Substitutions in a minibinder against Cetobacterium ThiS

The binder covered a patch of strands and neighbouring loops on ThiS, a thiamine biosynthesis protein from Cetobacterium. This surface combined aliphatic side chains and a phenylalanine with several polar and charged residues. The structures and outcomes described here were all computed, so measurements at the bench might tell a different story.

Target sequence: MNFKFNGESISLDSTSTIKEFIHSLNLNTDGLIILFNDNIIKKENFDIAIEEGCSIEVLNFVCGG

Starting design, a helical minibinder of 93 residues: SRMARLMRQIFILMKFMEFVANNPTANEHMDTLIVATKRITRALERAEPTRAILETHDNLVELRDFLLANEGDHARQKAEARKILARLRRALQ

From the binder's first helix, Gln9, Ile12 and Leu13 met target Leu59, Phe16 covered target Ile33 and Ile40, and Arg8 and Lys15 paired with acidic target side chains. From the second helix, Thr32 rested on target Ile33, Ala36 and Arg39 on target Phe61, and the binder's own Ile40 on target Leu59. Each variant carried one substitution in the running best and was compared with it.

Glu28Asp, in the second helix, left predicted binding essentially unchanged. The glutamate had only grazed target Lys42, and the shorter aspartate made no lasting contact, so there was probably little to lose. The starting design remained the running best.

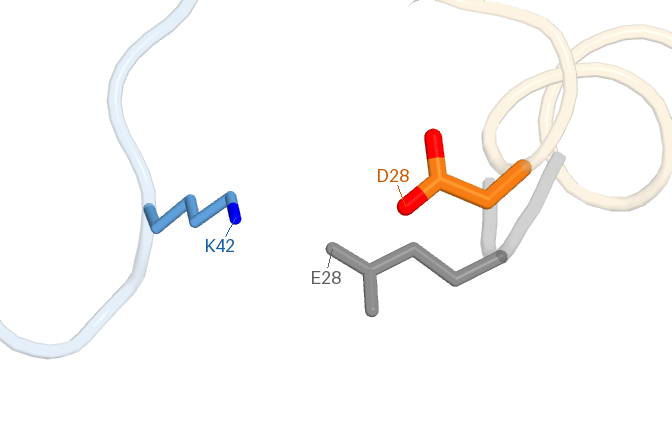
Glu28Asp near target Lys42, with the old side chain in gray, the new one in orange and the target residue in blue. These views use one predicted model apiece and draw its polar contacts as dashes; the description keeps to bonds found in a majority of the models.

Arg87Lys was predicted to be tolerated, but brought no gain and was not kept. Neither side chain engaged the target steadily from this position in the fourth helix, and the exchange preserved the positive charge.

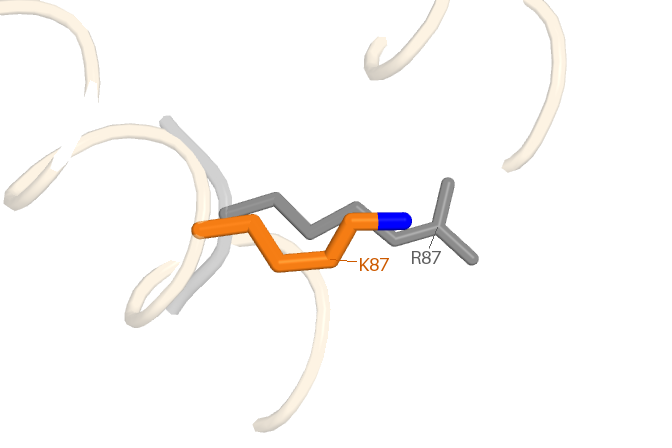
Arg87Lys, with no target residue near enough to be drawn.

With Arg39Val, predicted affinity stayed about level, and the running best stood. Arginine in the second helix had lain against target Phe61 and hydrogen-bonded to its backbone. Valine kept only the nonpolar contact, which suggests that the hydrogen bond had added little overall.

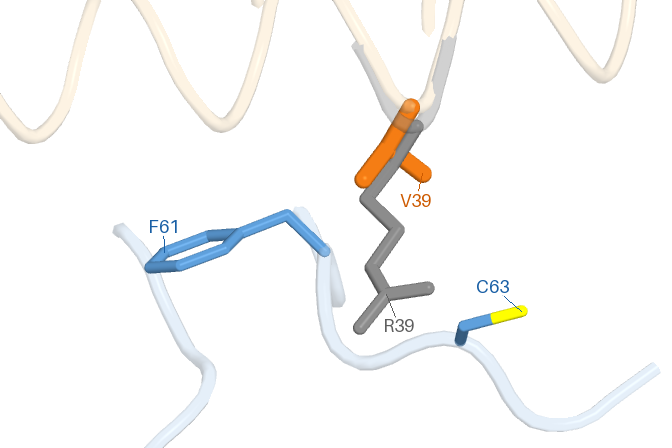
Arg39Val with target Phe61 and Cys63.

Lys15Asn came out behind in the prediction and was dropped. This first-helix lysine had rested on target Leu35 while forming salt bridges with target Asp38 and Glu57. With asparagine, the binder could not be placed reliably on the target. A short, neutral amide probably replaced neither the lysine's hydrocarbon stem nor its charged tip.

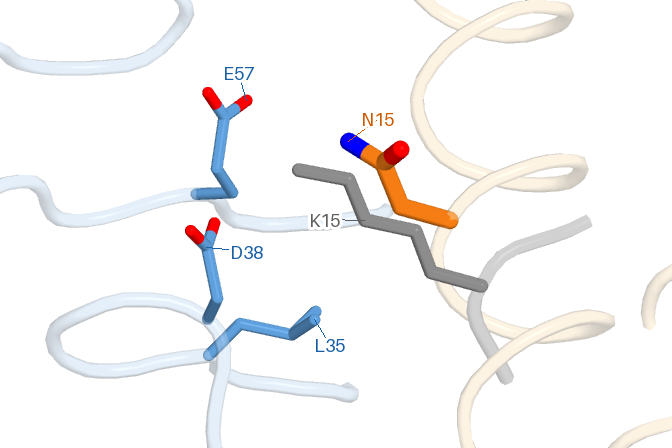
Lys15Asn with target Leu35, Asp38 and Glu57.

Arg2His made no appreciable difference to predicted binding and was not carried forward. Arginine at the beginning of the first helix had no stable partner, whereas histidine touched the target's terminal Gly65. Contact with a chain end, often a mobile region, was apparently worth little.

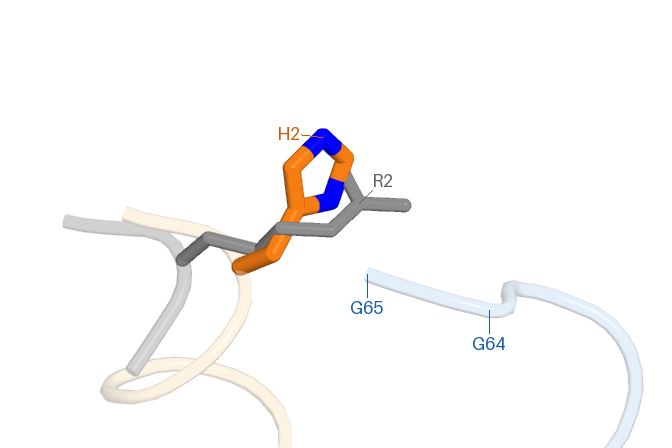
Arg2His with target Gly64 and Gly65.

Ile12Tyr was predicted to weaken binding, so isoleucine stayed. It had fitted against target Glu57 and Leu59 from the middle of the first helix, and the tyrosine variant gave no dependable bound arrangement. A long, rigid ring may have been too bulky so close to the target strand.

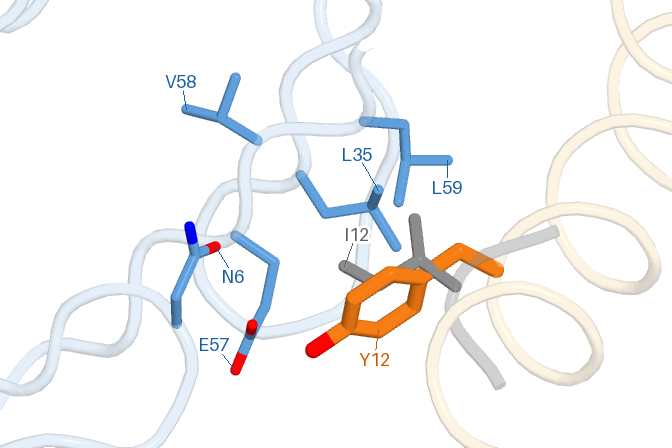
Ile12Tyr with target Asn6, Leu35, Glu57, Val58 and Leu59.

Phe19Tyr came out about even in the prediction, leaving the starting design in place. Both rings lay against target Ile40 from the later part of the first helix. The added hydroxyl seemed neither to disturb that contact nor to contribute one of its own.

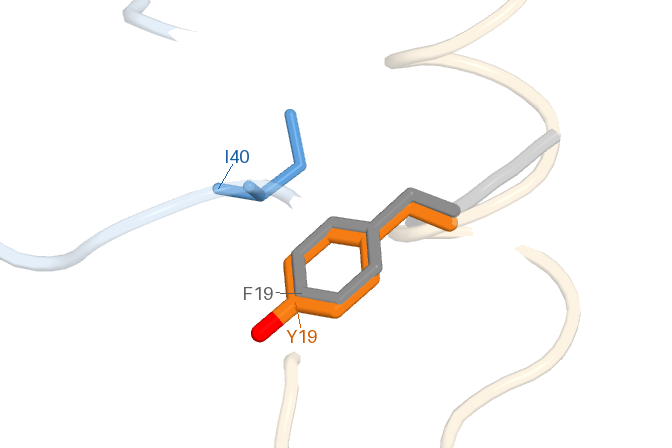
Phe19Tyr with target Ile40.

Arg39Phe came out far ahead in the prediction and became the running best. Phenylalanine gave up the backbone hydrogen bond to target Phe61 but spread across target Leu59, Phe61 and Cys63. Elsewhere, binder Ile12 reached target Ile33 and binder Phe19 reached target Lys42, while binder Lys15 lost its salt bridges. Since valine had brought no gain here, the likely advantage was a ring broad enough to cover nonpolar surface that a small side chain could not reach.

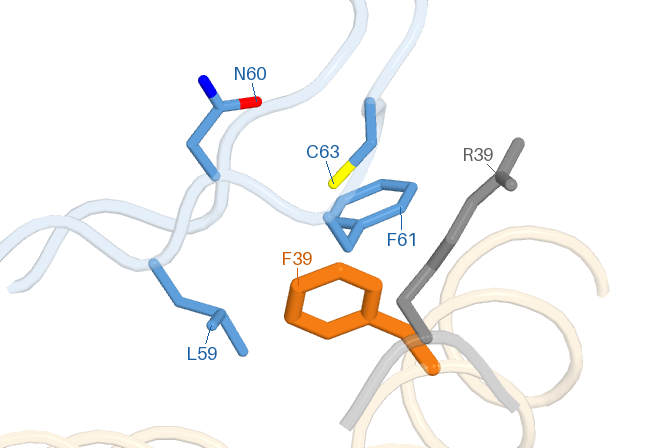
Arg39Phe with target Leu59, Asn60, Phe61 and Cys63.

Predicted affinity was lower with Arg8Leu, which was set aside. In the first helix, arginine had lain against target Asn6, hydrogen-bonded to its backbone and formed a salt bridge with target Glu57. Leucine still touched Asn6 but could make neither polar interaction, the probable reason for the decline. Binder Phe39 also picked up target Asn60, and binder Phe19 parted from target Lys42.

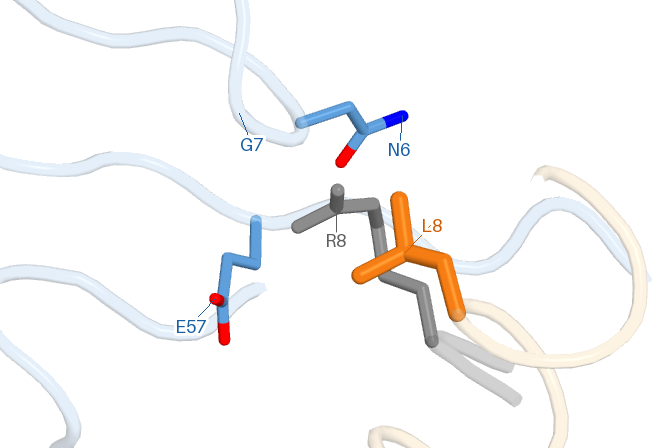
Arg8Leu with target Asn6, Gly7 and Glu57.

Ile12Phe was predicted to be severely damaging and was discarded. In the running best, isoleucine nestled among target Ile33, Leu35, Glu57, Val58 and Leu59, but with phenylalanine the binder's placement became uncertain. Tyrosine had also fallen behind, which points to the size and shape of the ring, more than to a hydroxyl, as the likely difficulty.

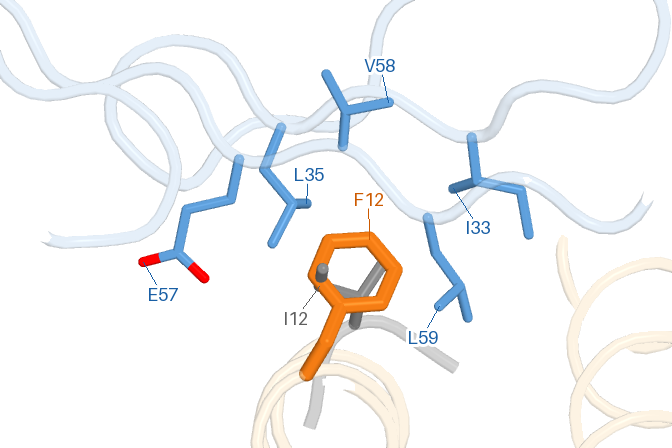
Ile12Phe with target Ile33, Leu35, Glu57, Val58 and Leu59.

Thr32Phe sharply reduced predicted binding, and threonine was retained. Its compact side chain in the second helix had met target Ile33 and Phe61. No convincing complex emerged with phenylalanine, perhaps because there was too little room for a ring between the helix and those residues.

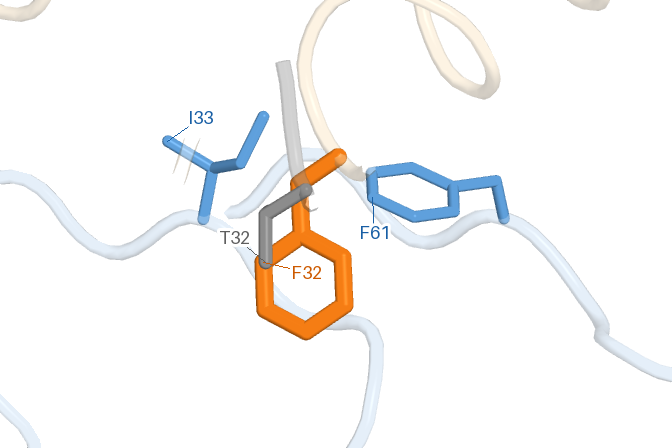
Thr32Phe with target Ile33 and Phe61.

Lys15Leu fell far behind in the prediction and was not adopted. By then the lysine touched target Leu35 without its earlier salt bridges, yet leucine left the binder with no well-defined position. That contact alone did not explain so large a loss. As asparagine had also been unfavourable, lysine's flexible reach or its positive charge near the target's acidic residues may have mattered even without a direct pairing.

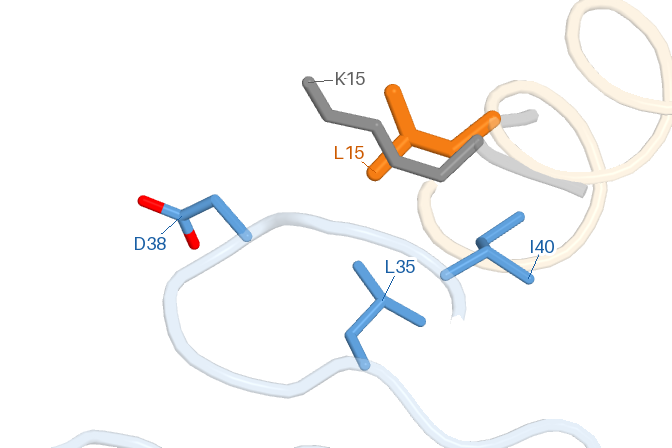
Lys15Leu with target Leu35, Asp38 and Ile40.

With Phe39Asp, predicted affinity was much lower, so the running best was unaltered. Aspartate stayed in touch with target Phe61 but lost target Leu59 and Cys63. Binder Lys15 regained its salt bridges to target Asp38 and Glu57, while binder Arg8 lost its own to Glu57 and binder Ile12 separated from target Ile33 and Val58. A short, charged group probably both uncovered nonpolar surface and was costly to hold against it.

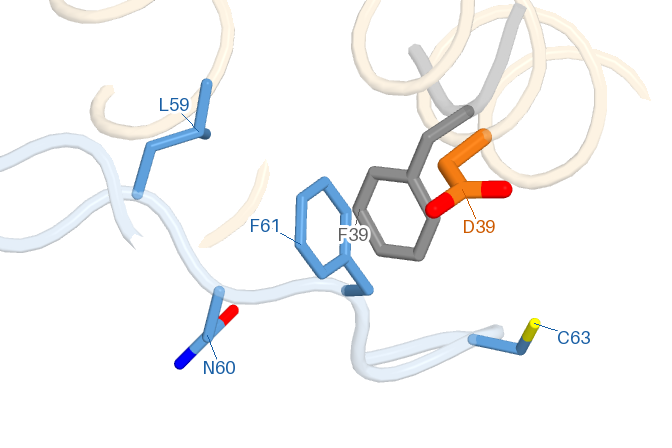
Phe39Asp with target Leu59, Asn60, Phe61 and Cys63.

Ala36Tyr was predicted to weaken binding greatly and was rejected. The alanine methyl, about one helical turn from binder Phe39, had sat against target Phe61, and the tyrosine variant could not be positioned with any certainty. As at binder position 32, a small residue may have been what let the second helix approach closely.

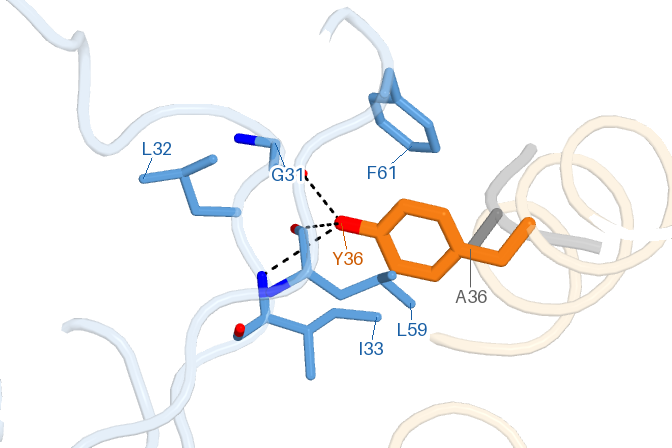
Ala36Tyr with target Gly31, Leu32, Ile33, Leu59 and Phe61.

His29Glu improved predicted binding and joined Phe39 in the running best. Both the old and new side chains, early in the second helix, only brushed target Lys42, so the contacts did not account for the gain. A longer-range attraction between glutamate and that lysine was one possibility, as was a steadier helix, since negative charge generally suits a helix's amino end.

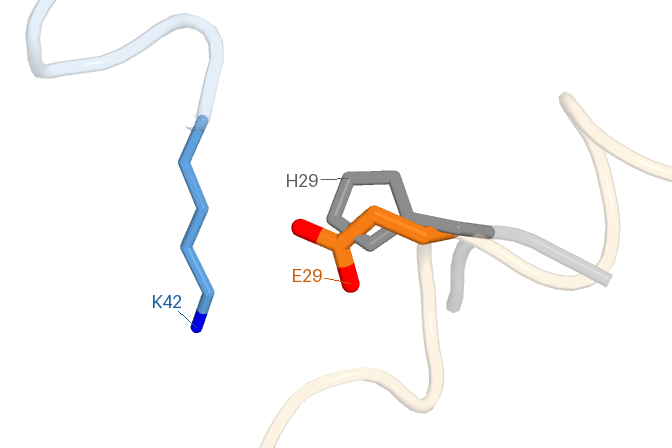
His29Glu with target Lys42.

Phe11Arg was predicted to be advantageous and was carried forward too. The first-helix phenylalanine had leaned on target Leu35, whereas arginine formed a salt bridge with target Glu57. In this comparison, binder Ile12 also gained contact with Leu35. The variant therefore seemed to add a complementary charge while a neighbour kept the target leucine covered.

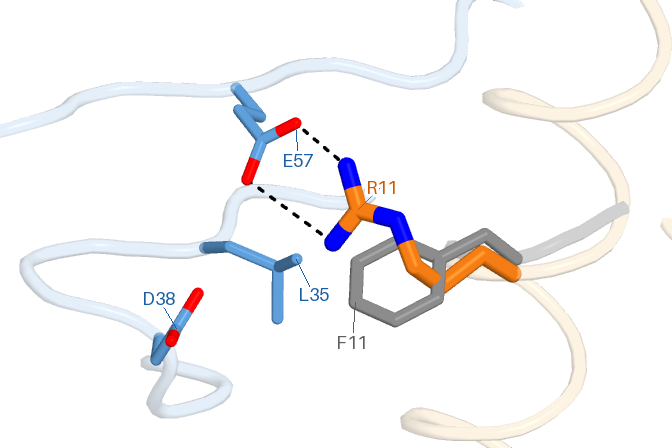
Phe11Arg with target Leu35, Asp38 and Glu57.

Predicted binding was greatly reduced by Phe39Glu, and phenylalanine stayed. In this running best the ring covered target Leu59 and Phe61, of which glutamate kept only Phe61. Binder Arg8 gained a hydrogen bond to target Asn6, binder Thr32 exchanged target Phe61 for Gly31, and binder Ile12 lost target Val58. Together with the aspartate result, this suggested that an acid of either length was poorly suited to this nonpolar patch.

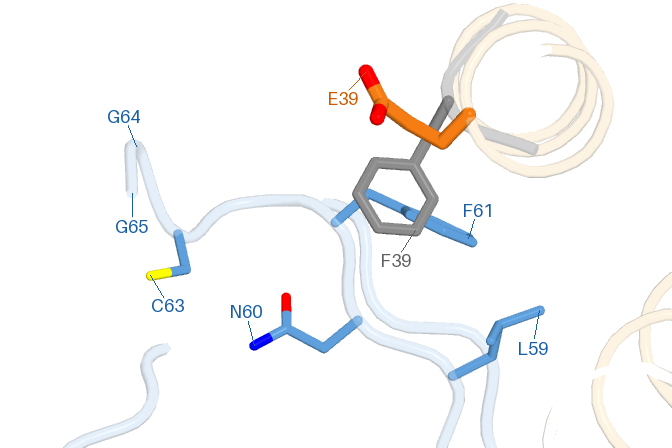
Phe39Glu with target Leu59, Asn60, Phe61, Cys63, Gly64 and Gly65.

The best design overall combined Arg39Phe, His29Glu and Phe11Arg. It came out far ahead of the starting design in the prediction, and its interface was modelled with confidence.

Final sequence: SRMARLMRQIRILMKFMEFVANNPTANEEMDTLIVATKFITRALERAEPTRAILETHDNLVELRDFLLANEGDHARQKAEARKILARLRRALQ

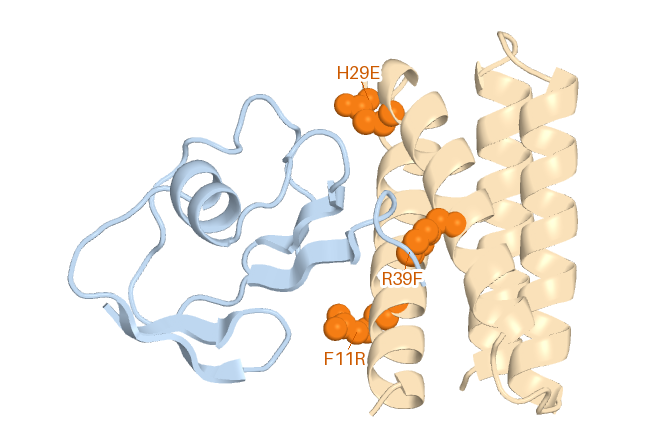
The whole final complex, with the target in pale blue, the binder in pale orange and the side chains that differ from the start as orange spheres.

The predictions favoured a binder that covered target Ile33, Leu35, Leu59 and Phe61 with side chains of closely matched size. Binder position 39 did best with an aromatic ring over Leu59 and Phe61, position 12 with isoleucine against the strands, and positions 32 and 36 with compact threonine and alanine. Position 19 accepted either phenylalanine or tyrosine against target Ile40. Binder Gln9, Phe16, Val35 and Ile40 also lined the final interface, and binder Thr25 hydrogen-bonded to target Lys42, but these positions were never varied.

Around that nonpolar area, the predictions favoured long, positively charged side chains at binder positions 8, 11 and 15, near target Asn6, Asp38 and Glu57, and glutamate at position 29, near target Lys42. They were indifferent to the substitutions tried at binder positions 2, 28 and 87. They argued against aromatic rings at 12, 32 and 36, against acids at 39, and against shorter, neutral replacements for binder Arg8 and Lys15.